# Substitutions in a minibinder against thiamine-phosphate synthase

The target was thiamine-phosphate synthase from Pseudoscardovia.

Target sequence: MNNPTENPMNDTQNPTSDSAAAAPAPFDGARNRERIRRAMTAYFVLGPQDVEPLGRTVLDAVKQALAGGITFLQLRAKPGDAGDILELARQISAILPQGEPGIDRPYFVIDDRVDVAWAARQEGLKVDGVHVGQTDLPVRHVRALLGDDAVIGLSTGSVAEAQAAAPLADIIDYVGIGPYHDTISKADAPDGLGAERFAAVSRAARPLPNCAIGGVTPEDAPQIAANGGDGLCVISFICRAPSIEHAAYELRSAWENAR

Starting binder sequence: MDEDEDEDEDEDDDEDSEEEREFKDISKYFLKQFKKAIKQNDKEGLKIVKELLEALVKRFPKNEEFKQFIKQILPKIKEGLS

This is the structural model for those sequences.
């Protein structure tokens, strides 16, 4: 575990108040909460299963999505063995811009496989952390395995799950809220939340940043932003687009215009 | 992004200590990753599991149940790497 310097972004000009109530210091660096909130804007999830049936590769899809301006990337390879996932992570890391996630480049996380994310980080790859589901390894153990500077996201599909996640804001860094619409992207997906239940889940998850996932498109951005969302998370909208670069641009622009 | 993991049928028992439950969760995870790597002939995956377990021994130096689990599984991992 290394670094980072705690740097509360106190710019300053604190009003003169009679108490210095200590708000919890935000994490600095990659785990800075507001940096992650901004990075939810255009969140792209893909794996080989999403692009290879279309004659595309993961690496070329990522190159085009980067050119389109995505702000967050998740490698979700199912099925896949650890060696294959790690090799894809090496390839993706090699094409990510240098610098800090959320400033100079998108964030990059691995889905599910905490062990692969750990190994990638031991190699010095630009893998910032993991995204896990409710039935995966409990997030306290994920934090213990990956250390204090890793980014951890958690899938959240109900008010109850969001209520359980909110007290863990020092352990996890964001939630993915879905599915928003009914979708065929995953077998056994629950019925879509819709706008009203999304709003309830997003409120219950505060102060954690969130992104909306599950059948979302740029068209949903105004409704999601109005209901407490922080960004859009897609798989097919980008993977299946005639131009991956343009679809990524559309996703990012729609959010920026709606917020 | 949703969970895709096999469900374990272990049911929580209110009599288990929190440390015992934490050990059960961690050991289930490693056993699962070990079994996947063997089934797939994934030597990189076995190497990852071995290295992560060795790192965990350093992190949890006083947990005797975890030490015993590690002692039992590491030889099997090394055998799979040969």
């Amino acid at each position: 575990m290394n670094n980072p310097t705690e740097n509360p972004m106190n710019d300053t000009q604190n009003p003169t108040s009679d108490s210095a109530a200590a708000a919890p210091a935000p994490f600095d660096g990659a785990r800075n909460r507001e940096r992650i909130r901004r990075a939810m804007t255009a969140y792209f999830v893909l794996g080989p299963q999403d692009v290879e049936p279309l004659g595309r590769t993961v690496l070329d899809a990522v190159k085009q999505a980067l050119a389109g301006g995505i702000t967050f990337l998740q490698l979700r390879a199912k099925p896949g063995d650890a060696g294959d996932i790690l090799e894809l992570a090496r390839q993706i890391s090699a094409i990510l811009p240098q610098g800090e996630p959320g400033i100079d480049r998108p964030y990059f996380v691995i889905d599910d496989r905490v062990d692969v994310a750990w190994a990638a980080r031991q190699e010095g790859l630009k893998v910032d952390g993991v995204h896990v589901g409710q039935t995966d390894l409990p997030v306290r153990h994920v934090r213990a395995l990956l250390g204090d500077d890793a980014v951890i996201g958690l899938s959240t599909g109900s008010v109850a799950e969001a209520q359980a996640a909110a007290p863990l804001a020092d352990i996890i860094d964001y939630v993915g809220i879905g599915p928003y619409h009914d979708t065929i992207s995953k077998a056994d997906a629950p019925d879509g939340l819709g706008a009203e239940r999304f709003a309830a889940v997003s409120r219950a998850a505060r102060p954690l940043p969130n992104c909306a996932i599950g059948g979302v498109t740029p068209e949903d951005a105004p409704q999601i932003a109005a209901n407490g969302g922080d960004g859009l998370c897609v798989i097919s909208f980008i993977c299946r687009a005639p131009s991956i670069e343009h679809a990524a641009y559309e996703l990012r622009s729609a959010w920026e215009n709606a917020r | 992004m949703d969970e895709d993991e096999d469900e374990d049928e272990d049911e929580d028992d209110d009599e288990d200590s929190e440390e015992e439950r934490e050990f059960k969760d961690i050991s289930k995870y490693f056993l699962k990753q070990f079994k996947k790597a063997i089934k797939q002939n994934d030597k990189e995956g076995l190497k990852i599991v071995k290295e992560l377990l060795e790192a965990l021994v350093k992190r949890f130096p006083k947990n005797e149940e975890f030490k015993q689990f590690i002692k039992q599984i590491l030889p099997k991992i090394k055998e799979g790497l040969s």

All structures, and all judgments of whether a change strengthened, weakened or preserved binding, were computed rather than measured.

## Trial 1: Y29→K/E51→M/R59→Y

Y29→K/E51→M/R59→Y was predicted to be strongly affinity-reducing. In the starting binder, Y29 on helix 1 hydrogen-bonded to target V114 and D115 and lay against L137. On helix 2, E51 touched target W118, and R59 touched target A144. The variant could not be placed reliably on the target, so its contacts were unknown. Losing the tyrosine was a plausible cause, but the three effects could not be separated. The starting design remained the current lead.

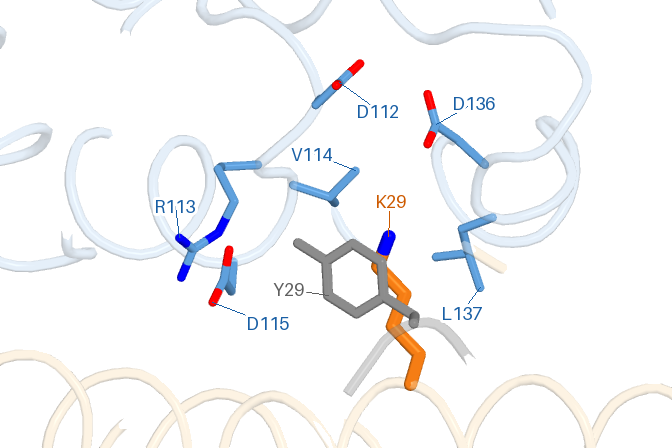
Binder Y29→K near target V114, D115 and L137, with the old side chain gray, the new one orange and target residues blue. Throughout, dashed lines are the polar contacts of just the one model drawn; the text goes by what most predictions agree on, which may be fewer bonds.

## Trial 2: Q33→N/E51→L/L52→F

The binder with Q33→N/E51→L/L52→F was predicted to outbind the current lead. On helix 1, Q33 had hydrogen-bonded to target R113; the shorter asparagine rested against R113 and bonded to target D115 instead. On helix 2, L51 kept the contact with target W118 and added A119, while F52 retained target D115 and W118 and also reached V114 and L145. Elsewhere, binder Y29 exchanged its bonds to target D115 for one to the D112 backbone, and binder Q40 gained a hydrogen bond to target D81.

Fuller coverage of the nonpolar surface around target W118 probably helped, although no single substitution could be credited. All three were carried forward.

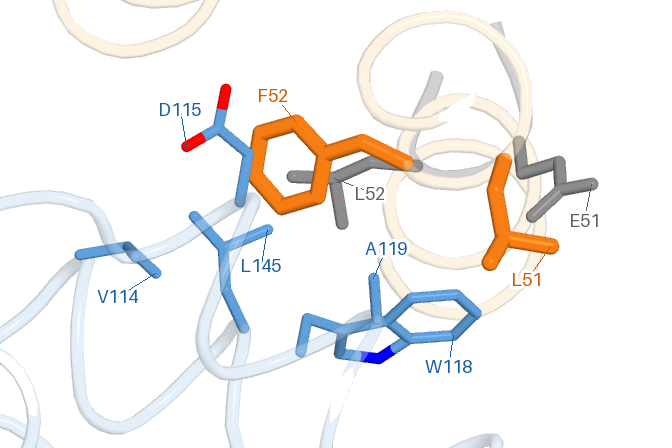
Binder L52→F and E51→L beside target V114, D115, W118, A119 and L145.

## Trial 3: D42→R/L51→V/R59→N

By the model's reckoning, the D42→R/L51→V/R59→N variant was a far weaker binder than the current lead. Binder D42, in the loop between the helices, had hydrogen-bonded to the backbone of target A82 and G83. Binder L51 had touched target W118 and A119, and binder R59 had met target A144. No dependable arrangement emerged for the variant. Arginine cannot accept hydrogen bonds as aspartate does, which may have contributed. The substitutions were discarded.

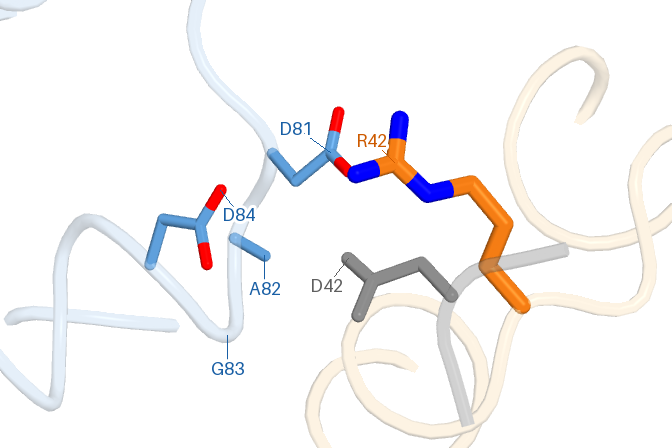
Binder D42→R, overlaid on the earlier design's pose, near target D81, A82 and G83.

## Trial 4: A55→K

The computed verdict on A55→K was affinity-reducing. This helix 2 alanine had sat against target W118. Lysine kept that contact and reached target L145, but binder L51 lost target A119 and binder R59 lost target A144. The long, charged side chain may have disturbed the fit of its neighbors on this nonpolar patch. Alanine was retained.

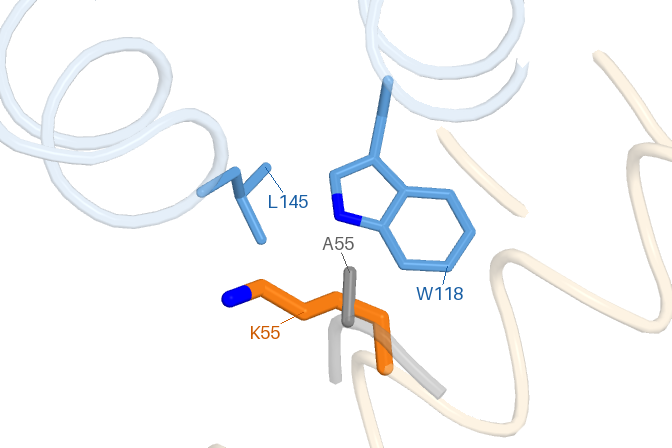
Binder A55→K beside target W118 and L145.

## Trial 5: I26→D

The binder with I26→D was predicted to fall far short of the current lead. On helix 1, I26 had rested against target H141 and L145. Aspartate formed a hydrogen bond to H141 but gave up L145, which binder R59 now touched. Binder D25 lost its own bond to target H141, and binder L51 lost target A119. The new polar contact apparently could not replace nonpolar packing, and isoleucine stayed.

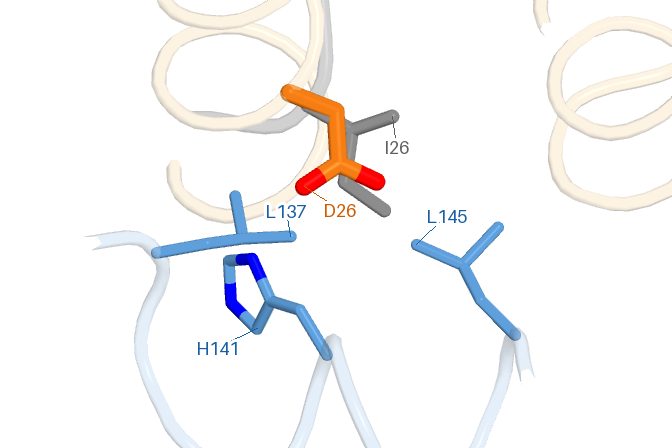
Binder I26→D among target L137, H141 and L145.

## Trial 6: I26→M/I48→F/K58→H

The model rated the I26→M/I48→F/K58→H variant a much weaker binder than the current lead. Binder I48, on helix 2, had nestled among target A82, L86, D115, V116 and A119. Binder I26 had touched target H141 and L145, whereas K58 on helix 2 had no lasting partner. The variant's position on the target was uncertain. Phenylalanine may have been too bulky for the enclosed site at position 48, but it was not tested alone. None of the three was kept.

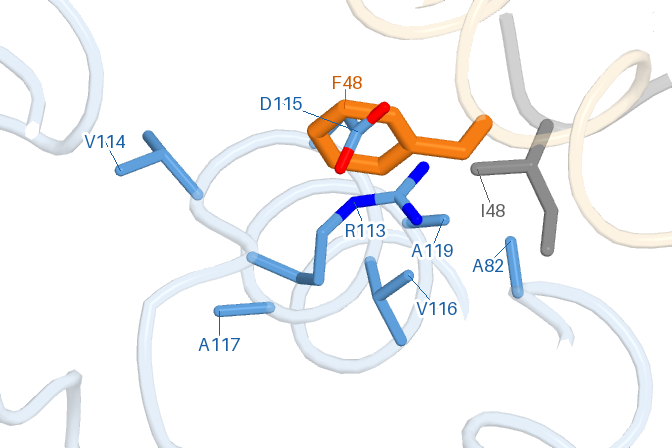
Binder I48→F, overlaid on the earlier design's pose, near target A82, D115, V116 and A119.

## Trial 7: Y29→R/D42→M/E54→T

Y29→R/D42→M/E54→T was classed computationally as sharply affinity-reducing. Binder Y29 had bonded to the backbone of target D112 and V114, and binder D42 to that of target A82 and G83. On helix 2, E54 had leaned on target W118. The variant yielded no trustworthy complex, possibly because two backbone-binding side chains were replaced at once. The current lead was unchanged.

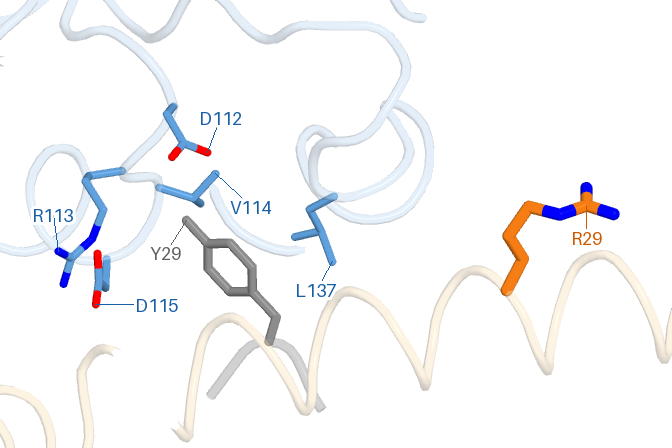
Binder Y29→R, overlaid on the earlier design's pose, near target D112, V114 and L137.

## Trial 8: Y29→H/K36→A/F52→I

The binder with Y29→H/K36→A/F52→I was expected to underperform the current lead by a wide margin. Replacing K36 on helix 1 removed a positive charge near target R113, which could in principle relieve repulsion. However, histidine lacks the reach of Y29 toward the target backbone, and isoleucine lacks the broad ring that F52 had laid against target V114, D115, W118 and L145. Without a reliable placement, these explanations remained conjectures. The variant was set aside.

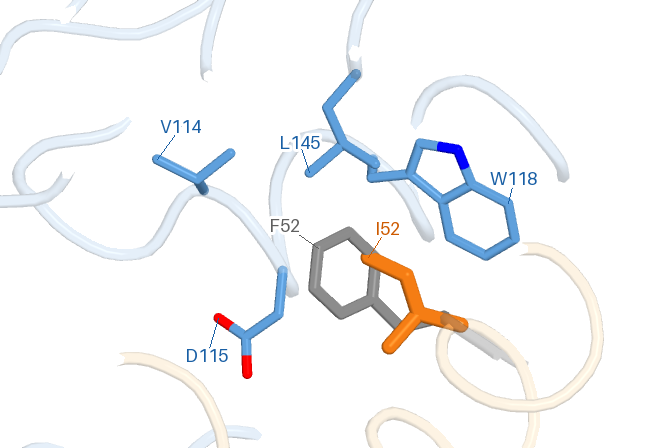
Binder F52→I beside target V114, D115, W118 and L145.

## Trial 9: Y29→Q/D42→H/E54→D

In the model's estimate, the Y29→Q/D42→H/E54→D variant bound far more weakly than the current lead. As in trial 7, the substitutions replaced two side chains bonded to the target backbone and one touching target W118, and no clear binding geometry resulted. All three replacements were polar, suggesting that polarity without a suitable shape was insufficient at one or more of these sites. None was adopted.

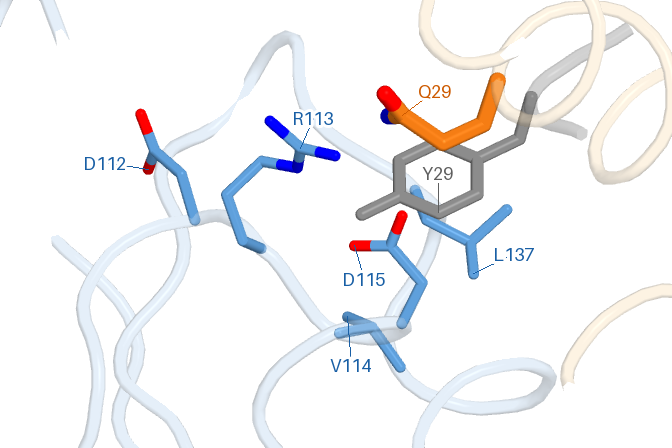
Binder Y29→Q near target D112, V114 and L137.

## Trial 10: D42→A

The prediction for D42→A was a large reduction in affinity. Alanine in the binder's loop still touched target D81 but lost the hydrogen bonds to the A82 and G83 backbone. Binder N33 and Q40 also lost their bonds to target D115 and D81, respectively, and binder Y29 switched from target D112 back to D115.

Target A82 and G83 begin a helix, where exposed backbone NH groups suit a carboxylate. This capping probably outweighed any repulsion between binder D42 and target D81. Aspartate was retained.

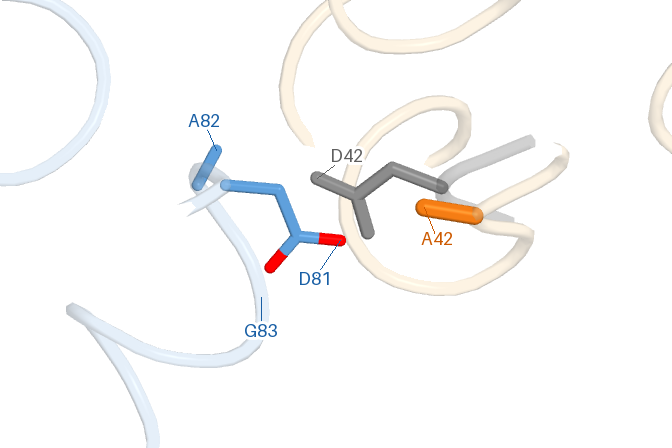
Binder D42→A beside target D81, A82 and G83.

## Trial 11: E22→D

The binder with E22→D was predicted to underperform the current lead. Both acids touched target H141 from helix 1, but with aspartate, binder I26 lost target L145 and binder L51 lost target A119. Shortening the side chain may have altered how the helices settled, although its own contacts did not explain the result. Glutamate stayed.

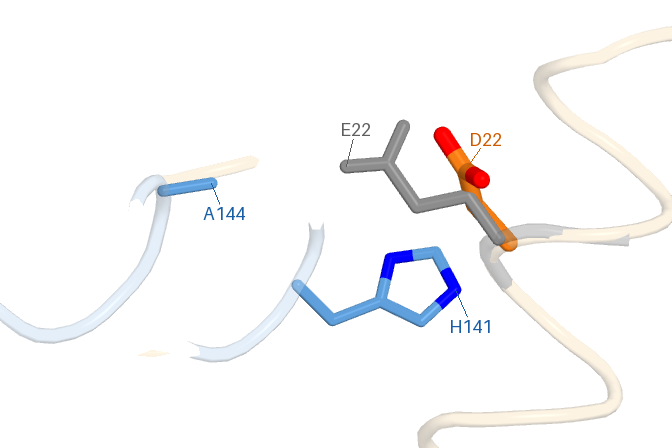
Binder E22→D near target H141 and A144.

## Trial 12: Y29→D

By the model's reckoning, the Y29→D variant was a much weaker binder than the current lead. Aspartate still touched target L137 but lost the packing against V114 and the bonds to the D112 and V114 backbone. Binder N33 gained a bond to target R113, while binder L51 and R59 lost target A119 and A144, respectively. This single substitution supported the inference that tyrosine's ring and far-reaching hydroxyl mattered, consistent with every earlier replacement there. Tyrosine was kept.

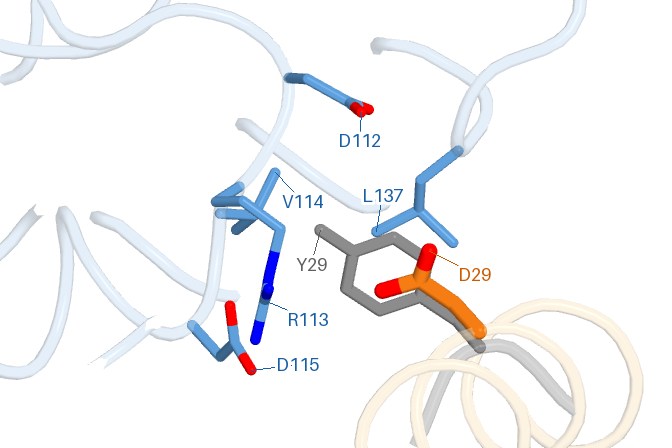
Binder Y29→D near target D112, R113, V114, D115 and L137.

## Trial 13: R59→V

R59→V was predicted to be affinity-enhancing. At the end of helix 2, arginine had touched target A144, whereas valine met target L145. Binder F60, in the adjoining loop, now settled against both, although binder I26 lost its contact with L145. The compact nonpolar side chain probably suited this patch and made room for the phenylalanine. The variant became the current lead.

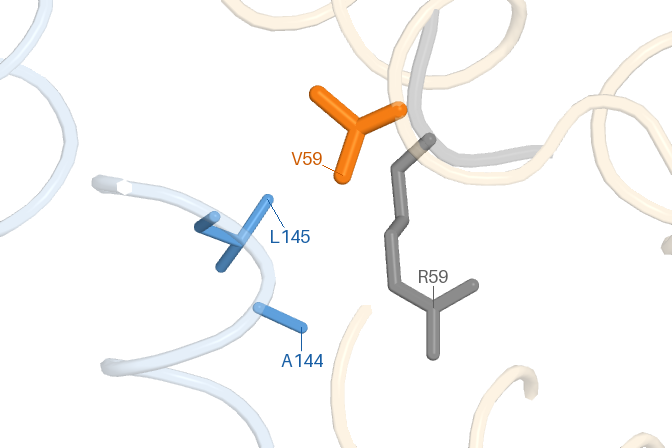
Binder R59→V beside target A144 and L145.

## Trial 14: I26→A

The binder with I26→A fell far below the current lead in predicted affinity. Isoleucine had touched target H141, but alanine made no persistent contact, and binder F60 lost target A144 and L145. Binder E44 gained a contact with target G83 and a salt bridge to target R90, apparently without compensating. Together with I26→D, this suggested that position 26 needed nonpolar bulk. The substitution was discarded.

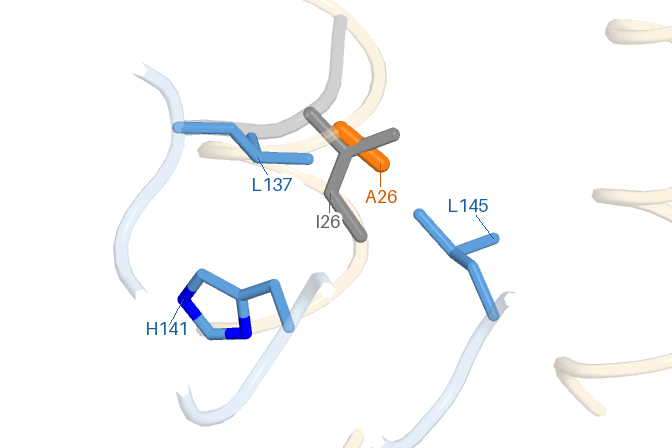
Binder I26→A among target L137, H141 and L145.

## The final design: Q33→N/E51→L/L52→F/R59→V

The best design came from trial 13. It was predicted to bind far better than the starting design, and its interface was modelled with confidence.

Final binder sequence: MDEDEDEDEDEDDDEDSEEEREFKDISKYFLKNFKKAIKQNDKEGLKIVKLFLEALVKVFPKNEEFKQFIKQILPKIKEGLS

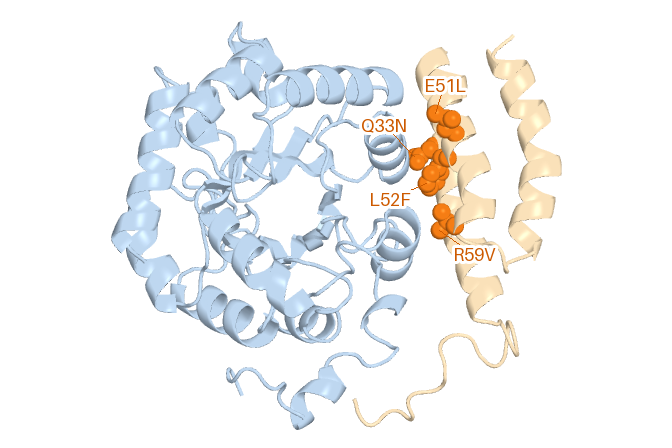
The final complex, with the target pale blue, the binder pale orange and the side chains that differ from the start as orange spheres.

## What the target wanted from a binder

The predictions favored two anchors to the target backbone: tyrosine at binder position 29, reaching target D112 and V114, and aspartate at 42, meeting target A82 and G83. Binder D25, N33 and Q40 added hydrogen bonds to target H141, D115 and D81, respectively. Beside target H141, isoleucine was preferred at binder position 26 and glutamate at 22.

On helix 2, the predictions favored a nonpolar face: I48 amid target A82, L86 and V116, aromatic F52 and small A55 against target W118, and compact V59 with neighboring F60 against target L145. Binder N33, L51 and F52 were favored as a group, and L51 had no steady contact in the final model.

The changes to avoid, by these predictions, were replacing either anchor, shortening binder residue 22 or 26, and placing lysine at 55. Extra bulk at 48 was suspect but never isolated. A new hydrogen bond or salt bridge did not ensure better predicted binding when existing packing was lost.